# Designing a nanobody against glyoxal reductase

The target is glyoxal reductase from Bacillota: MPLLGLGLYKTTDAVEAEDAIAAAVQNGYRLLDTASAYKNEEFVGCGIAKCGVPRKDLFITTKIWNNAQRLGDVEGAFQRSLDRLGLDYIDLYLIHWPVPGCFLNTWKDMEKILESGRALSIGVSNFEIRHLEELRRVSGIVPAVNQIECHPLCYPKELIEYCQANDIQVQAYAPLARGAYLDNDVLCVLGTKYAHTPAQIGLRWAVQKGISVIPKSVHPERIASNARIFDFTIDQEDMDLLDTLNQNYHSSSIPEDLRDIVF

The starting nanobody, numbered sequentially along its chain, is: QVKLQESGGGLVQPGESLTLSCAVSVRDSDILLMGWYRQAPGKQREMVASILSTGAAYYLDSVKGRFTVSRDNTKNTVKLQMNSLKPEDTAIYYCNAKLSEDGRVNSYWGQGTQVTVSS

In silico complex, binder last:
């Protein structure tokens, strides 16, 4: 699984999605992240078909939404995602949220999809340690990925260490915090030290911890800039400083149907 | 030449306090960030506290509420007030400063000062 991918959240225009995917692959991206909830899988599928990179060299992620989990229609939701993407298989299928009372049964149905070979790997998103422990008690299949919000202002260190100790790949969504740290004084000082932007420092910080990142942009210059994170290394003393910036700041909202439920 | 001179280390009993001080010798450079790092025997160096020229401070979780970092921008000094010291605070403490020099940011280190808390 690539350490850098393109996040396609809120990319709901067909031309915009196709152009963003073309710009991303031109800049070396090979991972594309979408979800059924983003209402854009058809547009992403068109972008995949037109981008000029063979399907086998792409890593495609989509996710099952909360309503299909509650209905118990995992197979149907998966097949509809494949159909919208125009694909015979996907590389990674995620449970988007740990819907209480549903996620264990959803995982069992995900295992069947994995066994069928139509998803090459299965994983989770927004799972806490307690959810991962519940999965471990009822399944011998470890999630390949836990996709969570992670950036310098939101660093869930205990969860990340748990995942890494159990061979679960952490993937950071909203790794730019929707711009919330771009004018942060520490990131700006380090940006000057390493001759990179604050955004690049934040992305490199995650990648240097072994965390995959999926920054979202539709602007070609930002897509290119977000890829320039493998040409430098942050010194350990500066990594330690970045670790202290955590404010448990969440740039993304909990879904409306889960807002009143304790996780 | 940029020089960092630490002082204030020593041997203390658990629960006691120490104040570390670091003076930075500069002429015409802005000191953007000053801080303290520590290295215990057999362990990697870790950040303890850092402070911006604005006074914004950042701390290692295990020292929050016990340690306070402060700086005097006119004297170019950084201090670390260490209260409620524990045996696990035993380490060599290093001063670090990041200076703006001709549009670049460079890091400088002191030689270190030993802090020993009796077990």

All structures and binding effects described here are predicted by computation, not measured in a laboratory.

## Trial 1

Problem: What happens if the starting design, our first template, changes tyrosine 58 to phenylalanine in CDR2 and arginine 104 to leucine in CDR3?

Solution: The pair is predicted to bind worse, and the template stays. Phe58 rests against the target's Val186 and Leu245 as tyrosine did, and position 104 still only grazes target Thr192. A hydroxyl and a positive charge are gone, but the contacts do not explain the decline.

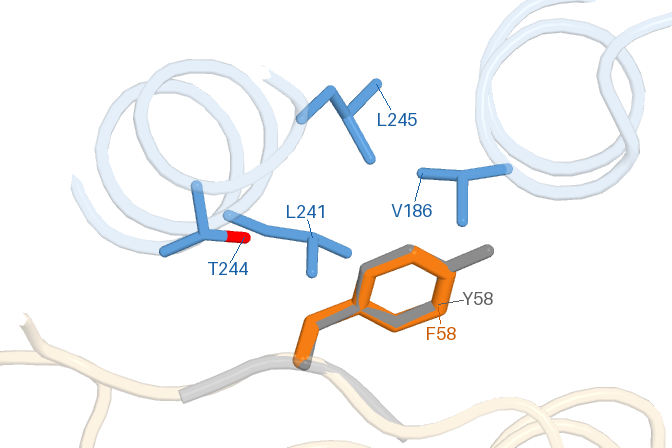
Tyrosine 58 to phenylalanine near target Val186, Leu241, Thr244 and Leu245, with the old side chain gray, the new one orange and target residues blue. Only one of the repeated predictions is pictured each time, with dashes for its possible hydrogen bonds; the discussion ignores those that don't recur across predictions.

## Trial 2

Problem: What does leucine 33 to isoleucine do in CDR1?

Solution: It is expected to help, and Ile33 enters the template. Leucine only brushed the target's Leu241, whereas isoleucine settles against target Val189. The two are equally large and both nonpolar, so the gain probably comes from shape: isoleucine branches closer to the backbone.

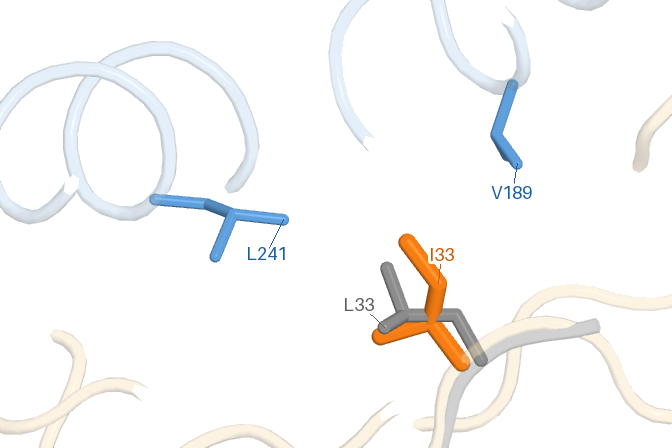
Leucine 33 to isoleucine, with target Val189 and Leu241.

## Trial 3

Problem: How does the template respond to serine 50 to threonine in CDR2 plus serine 107 to tryptophan in CDR3?

Solution: This variant is predicted to bind far worse and is dropped. Ser50 lay at the edge of target Leu241, and Ser107 formed a hydrogen bond with target Lys193. The variant cannot be placed reliably on the target. Crowding is plausible, since both side chains grow, but neither mutation can be singled out.

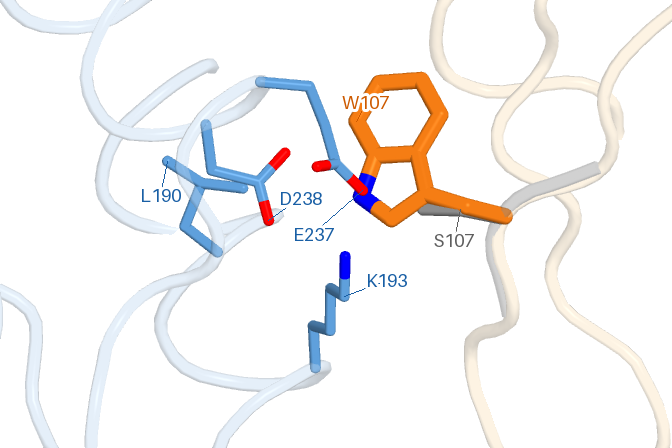
Serine 107 to tryptophan, laid onto the template's pose, with target Leu190, Lys193, Glu237 and Asp238.

## Trial 4

Problem: What follows from valine 105 to tyrosine in CDR3?

Solution: The mutation is expected to hurt badly, so valine stays. Val105 nestles against the target's Val189, Thr192 and Lys193, and with tyrosine no dependable binding arrangement emerges. The ring may be too large for this spot.

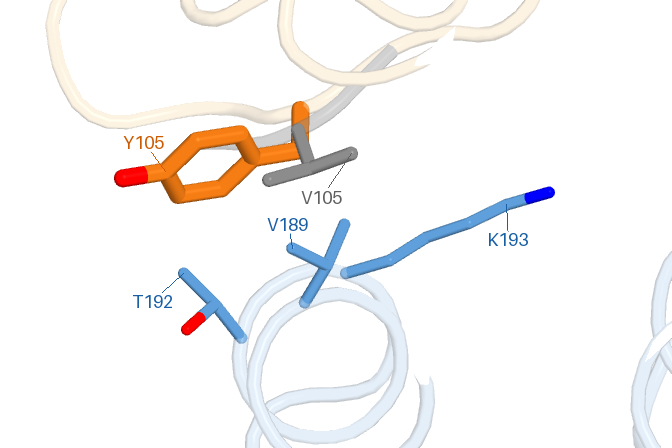
Valine 105 to tyrosine, with target Val189, Thr192 and Lys193.

## Trial 5

Problem: What is the effect of tyrosine 58 to methionine together with valine 105 to asparagine?

Solution: The design is predicted to bind much worse and is set aside. The nanobody sits differently on the target. Position 58 leaves target Val186, Leu241 and Leu245 for Cys188 and Val189, while position 105 trades its close fit for glancing contact with Asn184, Leu245 and Gln247. Losing the ring, the nonpolar valine or both may unseat the original arrangement.

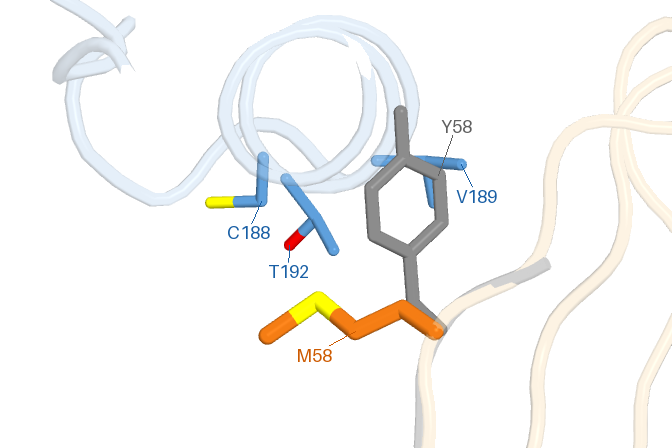
Tyrosine 58 to methionine, with the template laid onto the variant's pose, near target Cys188, Val189 and Thr192.

## Trial 6

Problem: With target Lys193 nearby, how does valine 105 to aspartate fare?

Solution: It is expected to hurt severely, and the template is unchanged. The modelled complex becomes too uncertain to read new contacts from. Aspartate could in principle pair with lysine, but valine also lies against target Val189 and Thr192, where burying a charge is probably costly.

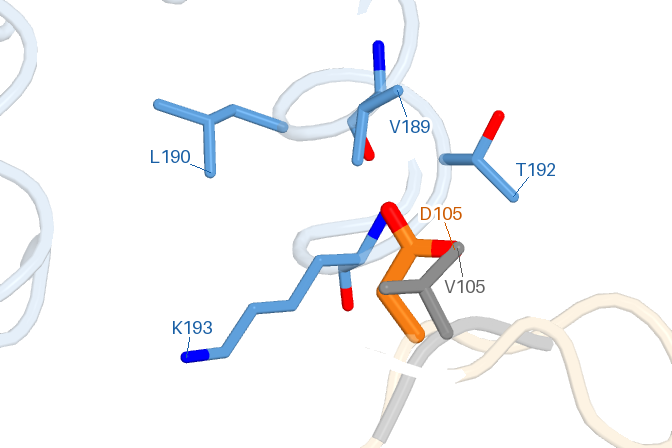
Valine 105 to aspartate, laid onto the template's pose, with target Val189, Leu190, Thr192 and Lys193.

## Trial 7

Problem: What comes of threonine 54 to serine in CDR2 and lysine 98 to leucine in CDR3?

Solution: Together they are predicted to bind better, and both join the template. Lys98 leaned on target Leu190 and formed a salt bridge with Asp238, but also sat near the like charge of Lys193. Leu98 only skims target Val189 and Leu190. Position 54 loses its faint contact with target Asp185, and the binder's Ser107 loses its hydrogen bond to Lys193.

Relief of charge repulsion may outweigh these losses, though the two mutations are not tested separately.

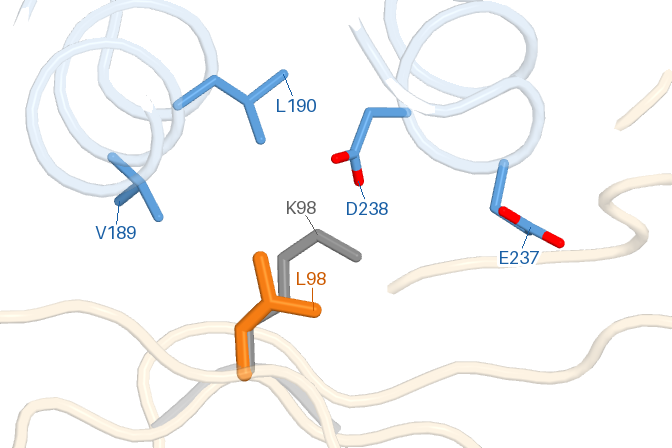
Lysine 98 to leucine, with target Val189, Leu190, Glu237 and Asp238.

## Trial 8

Problem: What if isoleucine 33 to leucine is paired with serine 53 to isoleucine in CDR2?

Solution: The combination is expected to hurt and is not kept. Position 33 gives up target Val189 for a light touch on Leu241, and the binder's framework Tyr37 loses its hydrogen bond to the backbone of target Glu237. Neither residue at 53 makes lasting contact with the target. The result agrees with trial 2, although Ile53 may also contribute.

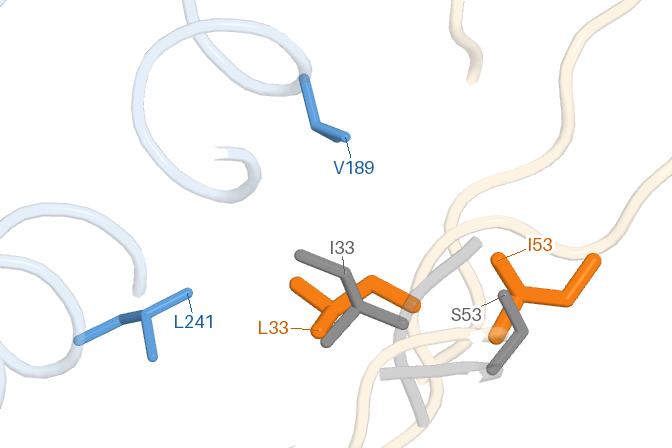
Isoleucine 33 to leucine and serine 53 to isoleucine, with target Val189 and Leu241.

## Trial 9

Problem: How do serine 50 to phenylalanine and tyrosine 58 to valine work together?

Solution: The variant is predicted to bind far worse and is discarded. In the template, Ser50 just reaches target Leu241, while Tyr58 spreads over Val186, Leu241, Thr244 and Leu245. No convincing placement is found for the variant. Valine may cover too little of this patch, or phenylalanine may crowd it.

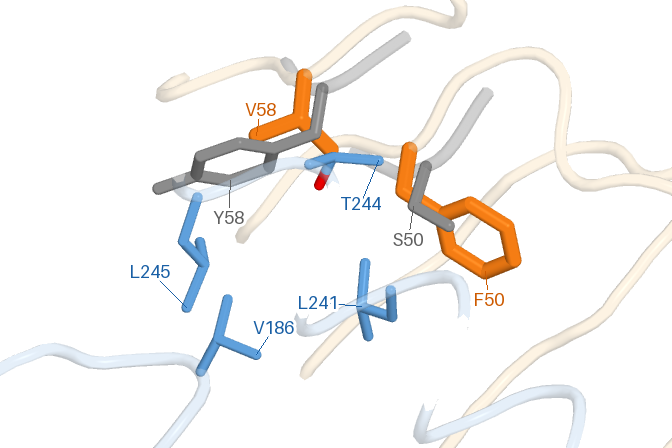
Tyrosine 58 to valine and serine 50 to phenylalanine, with target Val186, Leu241, Thr244 and Leu245.

## Trial 10

Problem: What results from tyrosine 58 to leucine combined with valine 105 to aspartate?

Solution: These mutations are expected to hurt greatly, so the template stands. Both replace residues that fit closely against the target's helices, and the nanobody's position becomes uncertain. Asp105 alone had that effect in trial 6, so we learn little about Leu58.

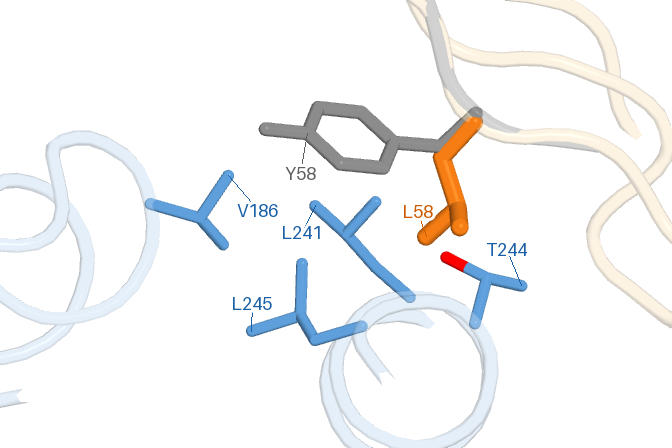
Tyrosine 58 to leucine, laid onto the template's pose, with target Val186, Leu241, Thr244 and Leu245.

## Trial 11

Problem: What does isoleucine 33 to valine change?

Solution: This design is predicted to bind much worse, and Ile33 remains. Isoleucine lay against target Val189, while the valine variant has no trustworthy fit. Valine keeps the early branch but is one carbon shorter, so reach may matter alongside shape. The lost contact alone hardly explains so large a drop.

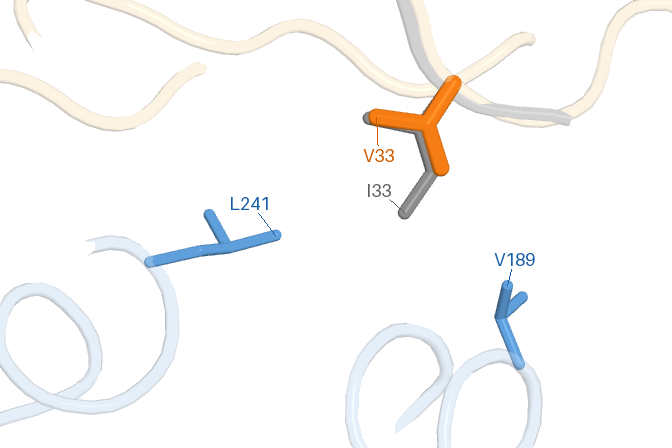
Isoleucine 33 to valine, laid onto the template's pose, with target Val189 and Leu241.

## Trial 12

Problem: What happens with tyrosine 58 to leucine and arginine 104 to serine?

Solution: The pair is expected to hurt and is left behind. Leu58 holds on to target Thr244 and Leu245 but loses Val186 and Leu241. Ser104 grazes target Thr192, as arginine did. Reduced coverage at 58 is a plausible cause, but as in trial 1, the charge at 104 disappears too.

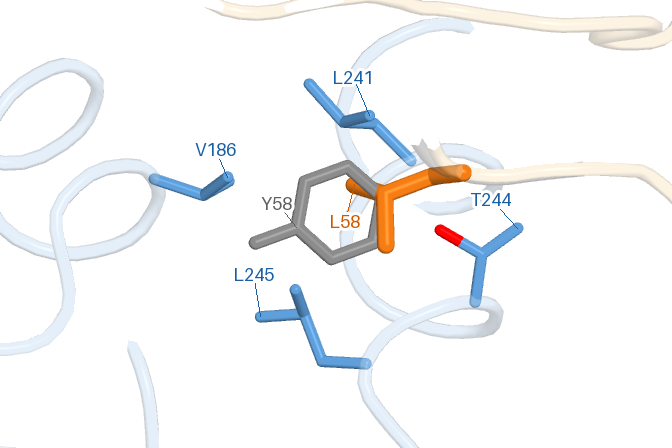
Tyrosine 58 to leucine, with target Val186, Leu241, Thr244 and Leu245.

## Trial 13

Problem: What is the outcome of leucine 98 to tyrosine with arginine 104 to lysine?

Solution: The variant is predicted to bind better and becomes the template. Where leucine made only light contact, Tyr98 presses against target Val189 and Leu241 and forms a hydrogen bond with Asp238. Lys104 stays positive and marginal to target Thr192. Elsewhere, the binder's Leu52 loses target Val186, and its Tyr58 loses Leu241.

A neutral ring with a polar tip seems suited to this mixed surface, although Lys104 may share in the gain.

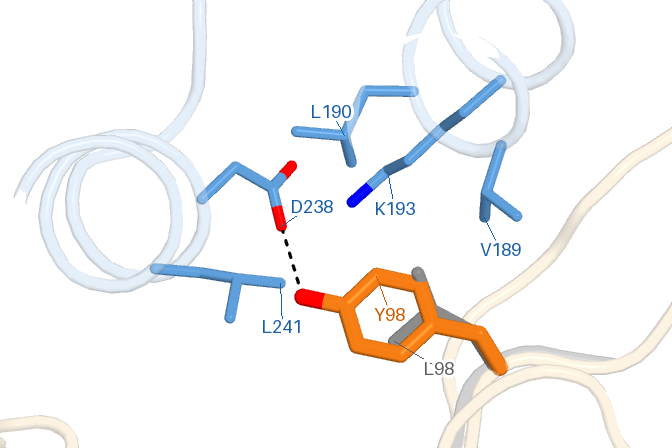
Leucine 98 to tyrosine, with target Val189, Leu190, Lys193, Asp238 and Leu241.

## Trial 14

Problem: What does serine 107 to asparagine do?

Solution: It is predicted to bind about equally well, so Ser107 is retained. Serine brushes target Lys193, and asparagine brushes both Lys193 and Glu237. The binder's framework Met47 also gains contact with target Leu241. Either small polar residue appears acceptable at 107.

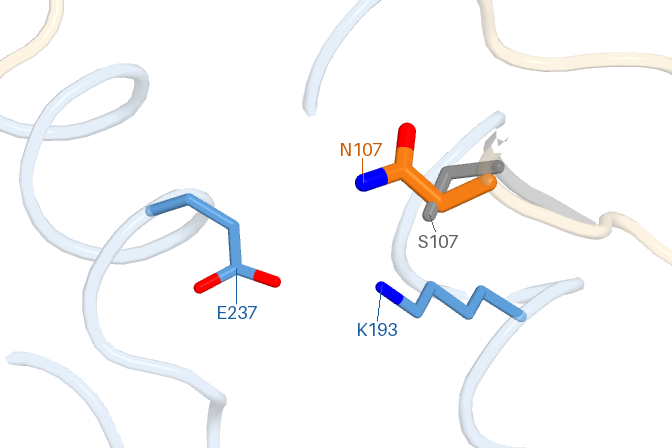
Serine 107 to asparagine, with target Lys193 and Glu237.

## Trial 15

Problem: How does tyrosine 98 to asparagine compare with the template?

Solution: It is expected to hurt, and Tyr98 stays. Asn98 merely grazes target Lys193, giving up Val189, Leu241 and the hydrogen bond to Asp238. The binder's Arg45 gains a salt bridge with target Glu237, its Met47 gains Leu241 and its Leu52 regains Val186, but these do not compensate. This single mutation supports the value of tyrosine's size and reach.

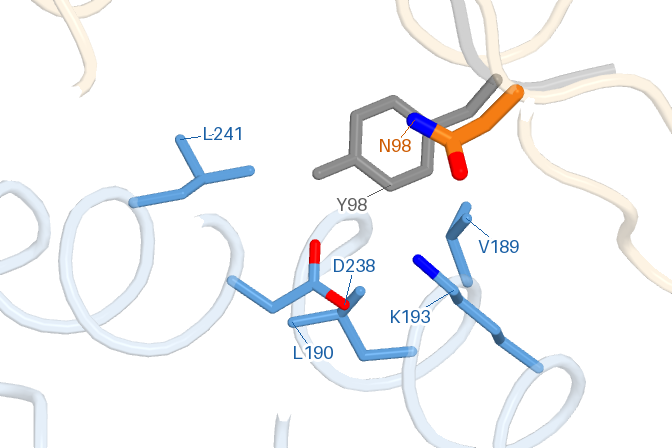
Tyrosine 98 to asparagine, with target Val189, Leu190, Lys193, Asp238 and Leu241.

## What the predictions favor

The best design comes from trial 13 and carries Ile33, Ser54, Tyr98 and Lys104. It is predicted to bind far better than the starting nanobody, with a confidently modelled interface.

Its sequence is: QVKLQESGGGLVQPGESLTLSCAVSVRDSDILIMGWYRQAPGKQREMVASILSSGAAYYLDSVKGRFTVSRDNTKNTVKLQMNSLKPEDTAIYYCNAYLSEDGKVNSYWGQGTQVTVSS

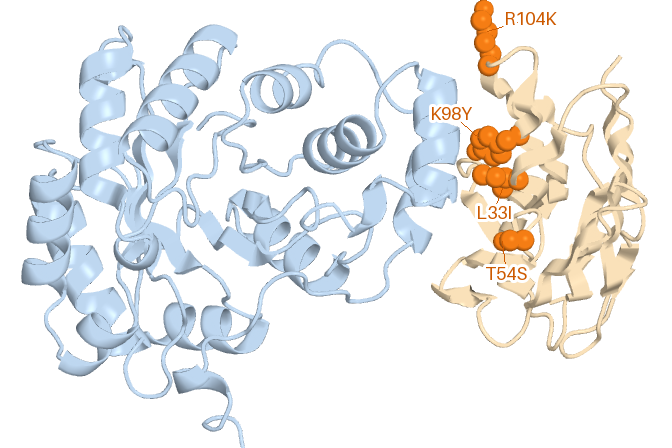
The final complex, with the target pale blue, the binder pale orange and side chains that differ from the start as orange spheres.

The predictions favor close nonpolar coverage of the target's helices, especially around Val189, which meets the binder's Leu32, Ile33, Tyr98 and Val105. Position 33 prefers isoleucine to leucine or valine. Position 105 appears to need a compact nonpolar side chain. At 98, tyrosine covers target Leu241 and bonds with Asp238 without bringing a positive charge near Lys193.

Tyr58 covers target Val186, Thr244 and Leu245. Every variant replacing it is predicted to bind worse, though each carries a second mutation. The binder's Tyr37 and Trp109 lie against target Glu237, its Met47 against Asp240 and Thr244, and its Leu52 against Asp185, but substitutions at these positions are untested.

The predictions argue against a large ring or a negative charge at 105, and against shortening Ile33 or Tyr98. More tentatively, they favor keeping position 50 small, 107 small and polar, and 104 positively charged.